The target is a metallopeptidase family protein from the Terrabacteria group.

Target sequence: MFSPSQITLDDFQELVEEALLTLPDEISSVMDNVAVTVAEHPSAAQRRAVRLKPGQALYGLYQGVPLTRRATNYGMVPPDRITIFMYPMVYNHHTPEAIRRQVRRTVLHEIGHHFGMDEDHLRRLGY

Starting antibody Fv, with heavy (HC) and light (LC) chains each numbered sequentially: VH: EVQLVESGGGLVQPGGSLRLSCAASGYTFSSYAMNWVRQAPGKGLEWVGMITPLVNRTRYNQKFKDRFTISVDKSKNTLYLQMNSLRAEDTAVYYCARGKVDDDDIVSDYWGQGTLVTVSS VL: DIQMTQSPSSLSASVGDRVTITCRASKTINNYLAWYQQKPGKAPKLLIYSASSLYSGVPSRFSGSGSGTDFTLTISSLQPEDFATYYCQQSDSRPFTFGQGTKVEIK

All structures and binding effects are computed predictions, and experiments could show otherwise.

## Round 1: HC D103L

HC D103L, in CDR-H3, is predicted to diminish binding relative to the starting design, which remains the reference. HC Asp103 only grazes target Arg100, yet with leucine there the antibody cannot be placed reliably. The position may prefer a polar side chain, though so faint a contact explains little.

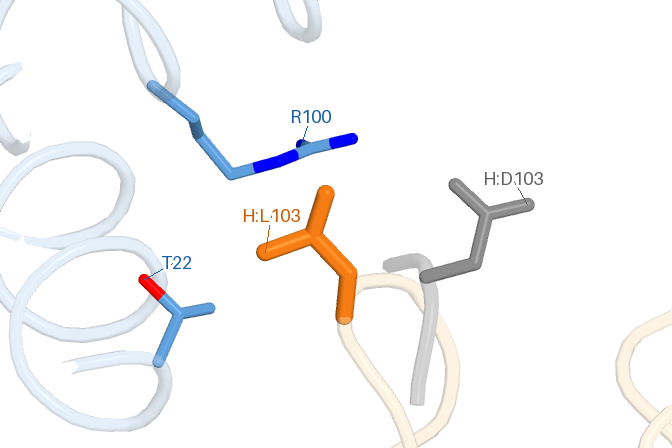
HC D103L near target Thr22 and Arg100, with the old side chain in gray, the new one in orange and target residues in blue. Each close-up shows one of several predicted models, with close polar atoms joined by dashes; only those that persist from model to model count as bonds in the text.

## Round 2: HC R57N

The CDR-H2 substitution HC R57N is expected to hurt binding and is not kept. HC Arg57 lies against target Gln13 and Glu17, forming a salt bridge with the latter. The shorter, neutral asparagine cannot make that bridge, and the variant yields no dependable binding geometry.

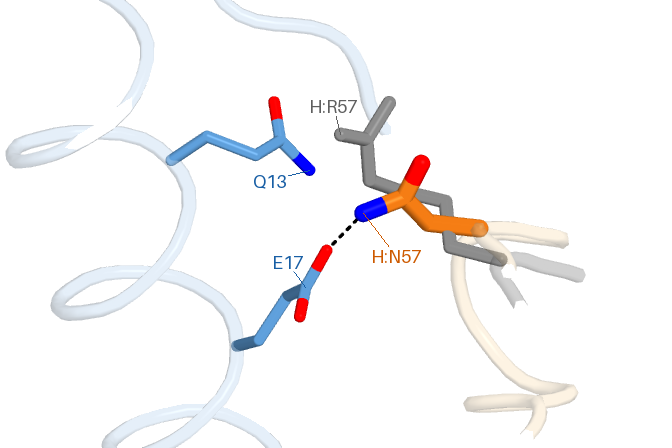
HC R57N with target Gln13 and Glu17.

## Round 3: HC T28V

HC T28V, in CDR-H1, is predicted to boost binding and becomes the reference. HC Thr28 rests on target Asp25 alone, whereas valine also meets target Ser28 and Ser29. Exchanging a hydroxyl for a methyl preserves the branched shape and appears to give a broader fit against this helical stretch.

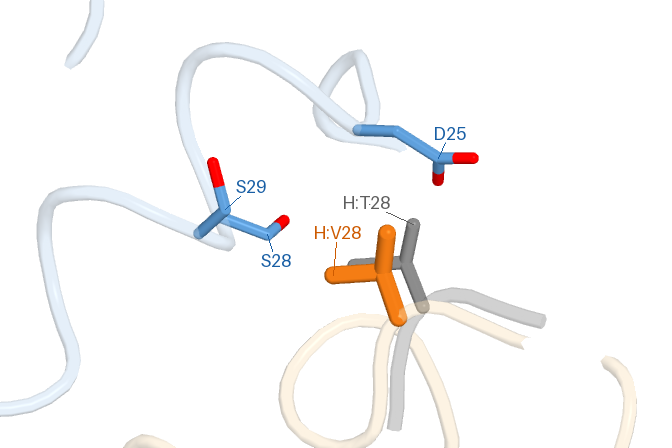
HC T28V with target Asp25, Ser28 and Ser29.

## Round 4: HC R57K

HC R57K is expected to hurt binding, so the reference stands. In that reference, HC Arg57 forms salt bridges with target Asp10, Glu14 and Glu17 and leans on Gln13. The lysine variant has no reliable modelled pose, suggesting that positive charge alone does not replace arginine's broad guanidinium group.

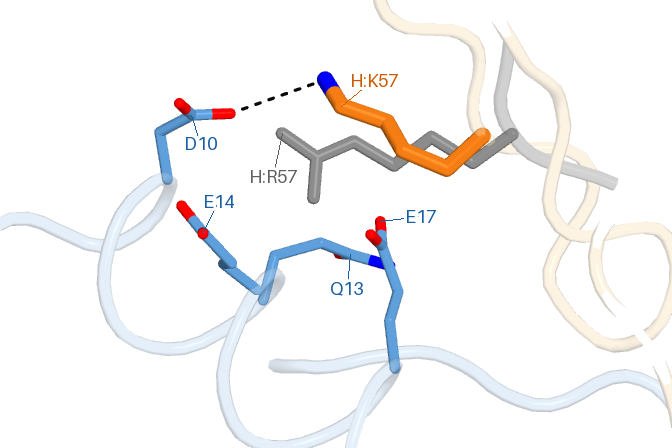
HC R57K with target Asp10, Gln13, Glu14 and Glu17.

## Round 5: HC D103N

HC D103N is expected to help binding and is carried forward. HC Asp103 has no persistent target contact here, while asparagine brushes target Thr22 and Arg100. Elsewhere, framework residue HC Lys74 loses its packing against target Asp32. These contacts do not explain the gain, but together with round 1 the result suggests a preference for a neutral, polar side chain.

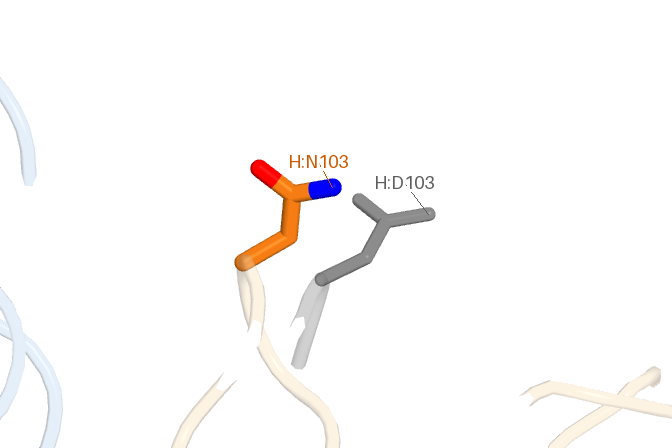
HC D103N, with no target residue near enough to be drawn.

## Round 6: HC D104H

In CDR-H3, HC D104H is predicted to boost binding and joins the reference. HC Asp104 lies against target Arg100 in a salt bridge, and histidine trades this for a hydrogen bond to target Glu18. Shedding a negative charge beside a strongly acidic helix may be worth more than the lost ion pair.

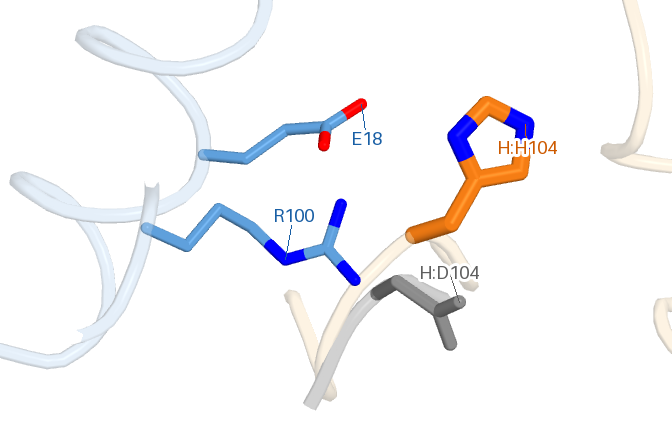
HC D104H with target Glu18 and Arg100.

## Round 7: HC R57K

On the updated reference, HC R57K is predicted to diminish binding and is dropped. Lysine keeps the salt bridge to target Asp10 and still touches Glu17, but loses arginine's bridge to Glu17 and its contact with Gln13. The hydrogen bond from HC Thr52 to target Glu17 and the bridge from HC Arg59 to target Glu14 also disappear. New contacts of HC Ala33 with target Leu21 and HC His104 with target Arg100 apparently do not compensate.

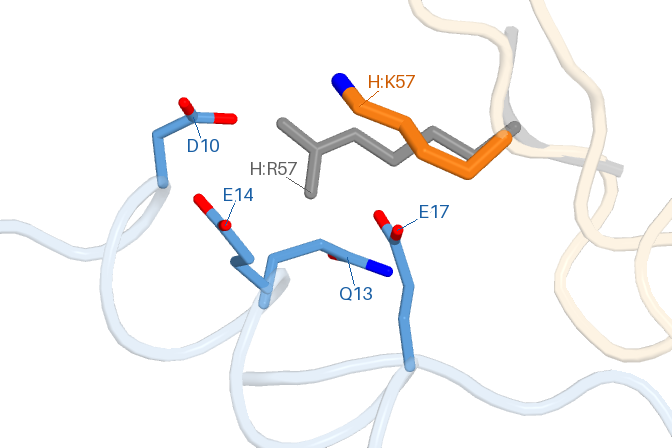
HC R57K beside target Asp10, Gln13, Glu14 and Glu17.

## Round 8: HC V55I + V101T

Together, HC V55I + V101T are expected to help binding, and both are kept. In CDR-H2, HC Val55 contacts target Glu17 and Val36, whereas isoleucine meets Leu20 and Val36, a more hydrophobic pairing. In CDR-H3, HC Thr101 preserves valine's contact with target Leu21. HC Ala33 and Ile106 also settle against that leucine, and HC Thr52 against target Glu17. Neither substitution is tested alone, so the gain belongs to the pair.

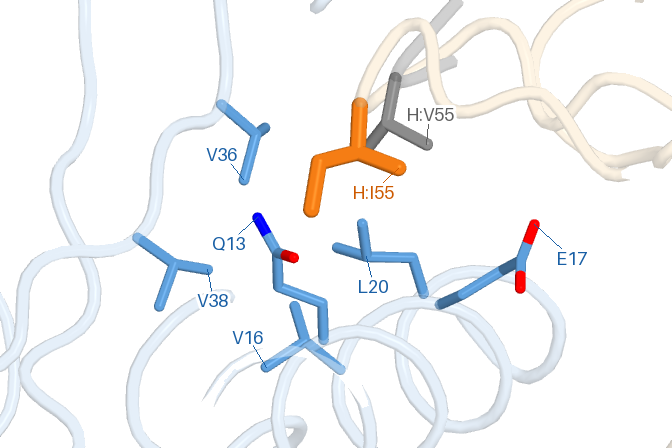
HC V55I with target Gln13, Val16, Glu17, Leu20, Val36 and Val38.

## Round 9: HC A33M

HC A33M, in CDR-H1, is predicted to diminish binding, and alanine stays. Methionine retains alanine's contact with target Leu21 and reaches Glu17, while LC Arg94 gains a salt bridge to target Asp10. However, HC Ile55, His104 and Ile106 lose their packing against target Leu20, Glu18 and Leu21, respectively. The longer side chain may crowd its neighbours out of place.

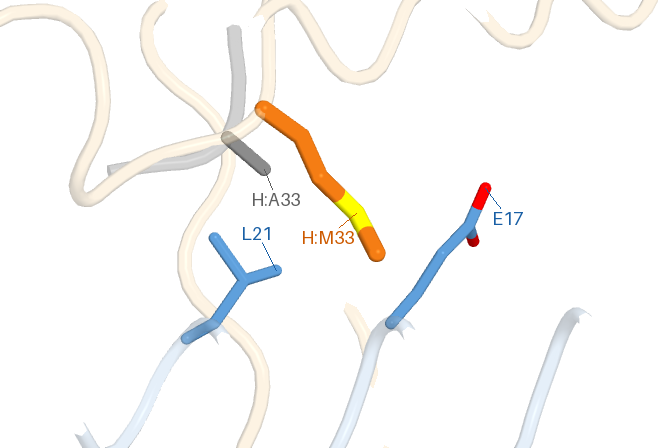
HC A33M with target Glu17 and Leu21.

## Round 10: HC A33L

HC A33L is expected to hurt binding and is set aside. Like alanine, leucine touches target Leu21. HC Arg57 gains a salt bridge to target Glu14, but LC Arg94 loses its bridge to target Glu17. As with methionine, HC His104 and Ile106 lose their packing against target Glu18 and Leu21, which points to limited room at this position.

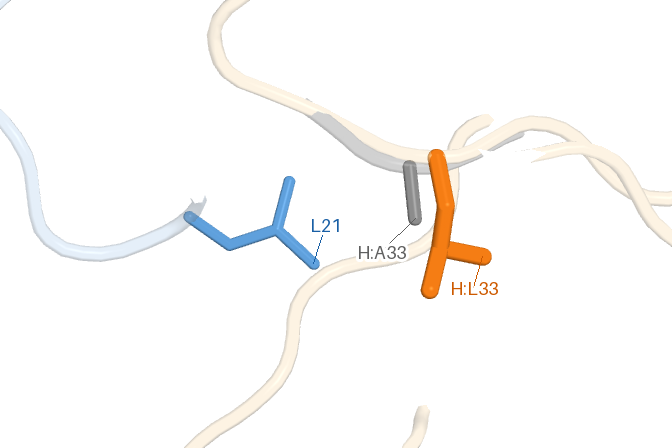
HC A33L with target Leu21.

## Round 11: HC L54I

HC L54I, in CDR-H2, leaves predicted binding about the same, and the reference is unchanged. Both isomers sit against target Leu20 and Met31, so this hydrophobic patch seems to accept either shape. HC Ile106 loses contact with target Leu21, and LC Arg94 its bridge to target Glu17, at no evident cost.

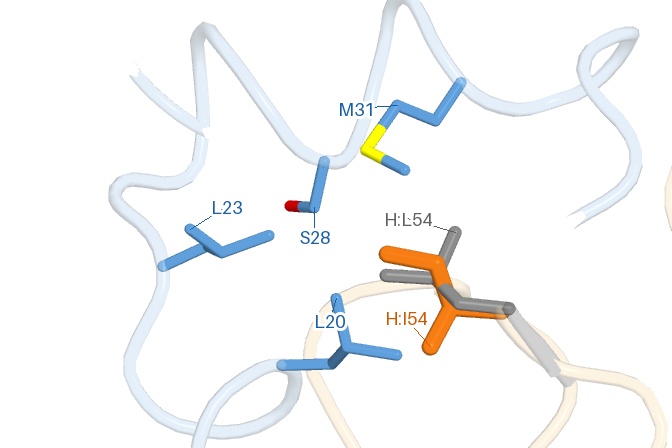
HC L54I with target Leu20, Leu23, Ser28 and Met31.

## Round 12: HC I55F + K100M

HC I55F + K100M is predicted to diminish binding sharply, and neither substitution is kept. In the reference, HC Ile55 nestles against target Leu20 and Val36, and HC Lys100 in CDR-H3 hydrogen-bonds to the backbone of target Leu21. The variant cannot be positioned with confidence. Phenylalanine may be too bulky, and methionine lacks lysine's hydrogen-bonding amine, but their effects cannot be separated.

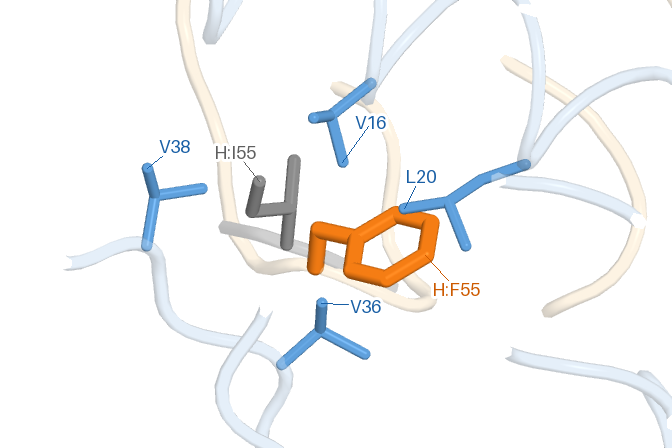
HC I55F, overlaid on the reference pose, with target Val16, Leu20, Val36 and Val38.

## Round 13: HC R57S

HC R57S is predicted to boost binding and gives a new reference. Arginine's salt bridges to target Asp10 and Glu17 give way to serine's hydrogen bonds with Gln13 and Glu17 and close packing against Glu17. HC Arg59 now bridges to target Asp10, HC Ile55 reaches target Gln13, and the HC Asn103 backbone hydrogen-bonds to target Arg100, although HC Thr52 loses its hydrogen bond to target Glu17. A compact hydroxyl may fit this helix in a way that the larger asparagine and lysine do not.

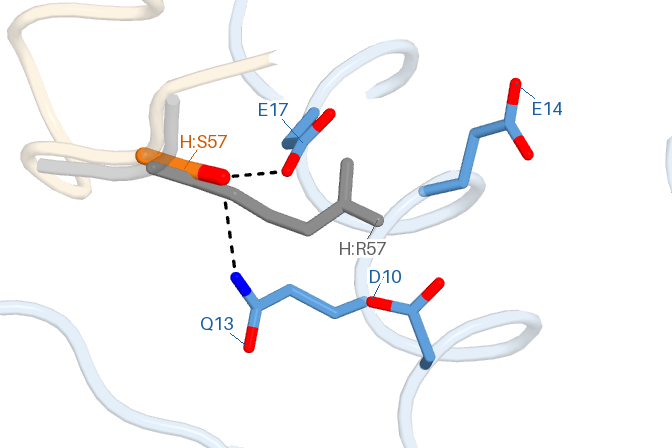
HC R57S with target Asp10, Gln13, Glu14 and Glu17.

## Round 14: HC S57K

HC S57K is expected to hurt binding severely, so serine remains. Lysine still lies against target Glu17 but loses serine's hydrogen bonds to Gln13 and Glu17, with no salt bridge in return. HC Ile55 also parts from target Gln13. Even on this acidic surface, hydrogen-bond geometry appears to matter more here than added positive charge.

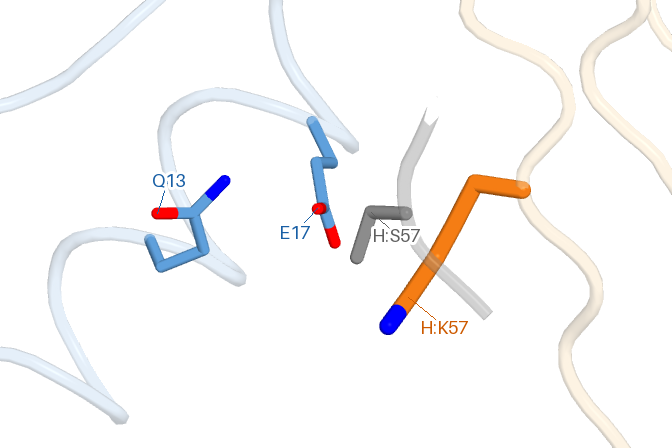
HC S57K with target Gln13 and Glu17.

## Round 15: HC A33G

With HC A33G, predicted binding is essentially unchanged, and the reference keeps alanine. Glycine only skims target Leu21, where alanine packs, while HC Lys100 gains a hydrogen bond to the backbone of target Leu23. Removing the methyl group seems easier to accommodate than enlarging it.

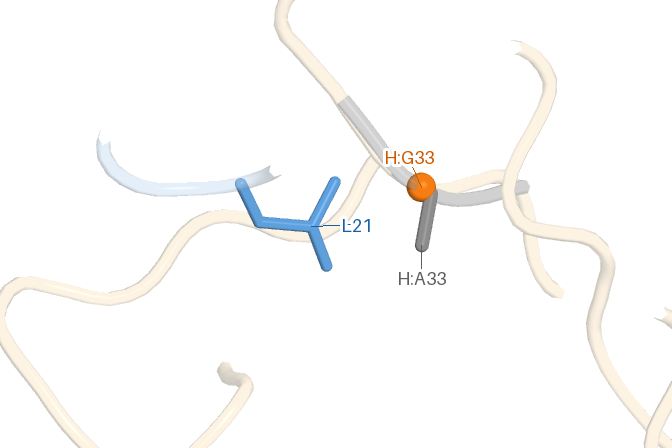
HC A33G with target Leu21.

## Round 16: HC L54I

In the background containing HC Ser57, HC L54I is expected to make little difference to binding and is not adopted. Isoleucine reproduces leucine's contacts with target Leu20, Ser28 and Met31, again suggesting that either isomer fits. The contact of HC Ile55 with target Gln13 and the backbone hydrogen bond from HC Asn103 to target Arg100 are lost without a clear penalty.

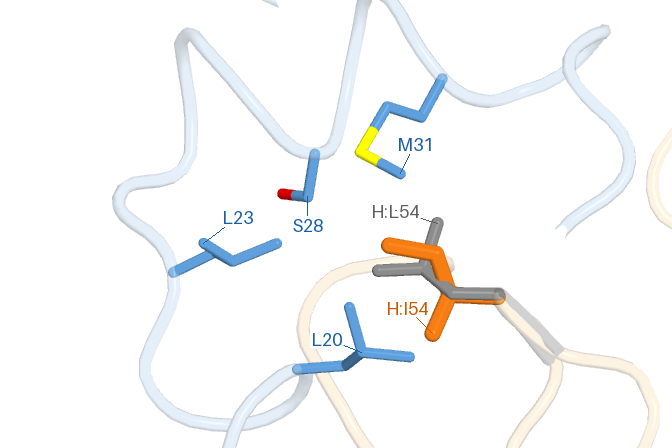
HC L54I beside target Leu20, Leu23, Ser28 and Met31.

## Final design and what the predictions favor

The best design is the reference from round 13, carrying HC T28V + V55I + R57S + V101T + D103N + D104H. It is predicted to bind far better than the starting design, and its interface is modelled with confidence.

Final sequence: VH: EVQLVESGGGLVQPGGSLRLSCAASGYVFSSYAMNWVRQAPGKGLEWVGMITPLINSTRYNQKFKDRFTISVDKSKNTLYLQMNSLRAEDTAVYYCARGKTDNHDIVSDYWGQGTLVTVSS VL: DIQMTQSPSSLSASVGDRVTITCRASKTINNYLAWYQQKPGKAPKLLIYSASSLYSGVPSRFSGSGSGTDFTLTISSLQPEDFATYYCQQSDSRPFTFGQGTKVEIK

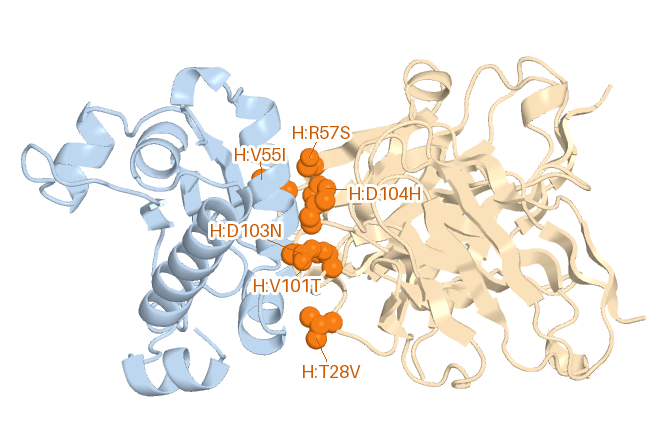
The whole final complex, with the target in pale blue, the binder in pale orange and side chains that differ from the start as orange spheres.

The predictions favor moderately sized aliphatic side chains on the target's hydrophobic patch. Leucine or isoleucine at HC 54 covers target Leu20 and Met31, and HC Ile55 covers target Leu20 and Val36. HC Ala33, Thr52, Thr101 and Ile106 surround target Leu21, with HC 33 best kept small. HC Ile55 and Thr101 are supported only as a pair.

Along the acidic helix, they favor well-placed polar groups: HC Ser57 hydrogen-bonding to target Gln13 and Glu17, and HC His104 to target Glu18. Salt bridges come from HC Arg59, to target Asp10 and Glu17, and LC Arg94, to target Glu14, though neither arginine is varied. HC 103 does best as neutral asparagine near target Arg100. On the other flank, HC 28 favors valine against target Asp25 and Ser29, while HC Ser31 hydrogen-bonds to target Asp25 and Ser28, and HC Ser30 and Lys74 to target Asp32.

The predictions argue against lysine or asparagine at HC 57, methionine or leucine at HC 33, leucine at HC 103, and the combination of HC Phe55 with Met100. They also favor replacing the aspartates at HC 103 and 104 with asparagine and histidine, even at the cost of a salt bridge.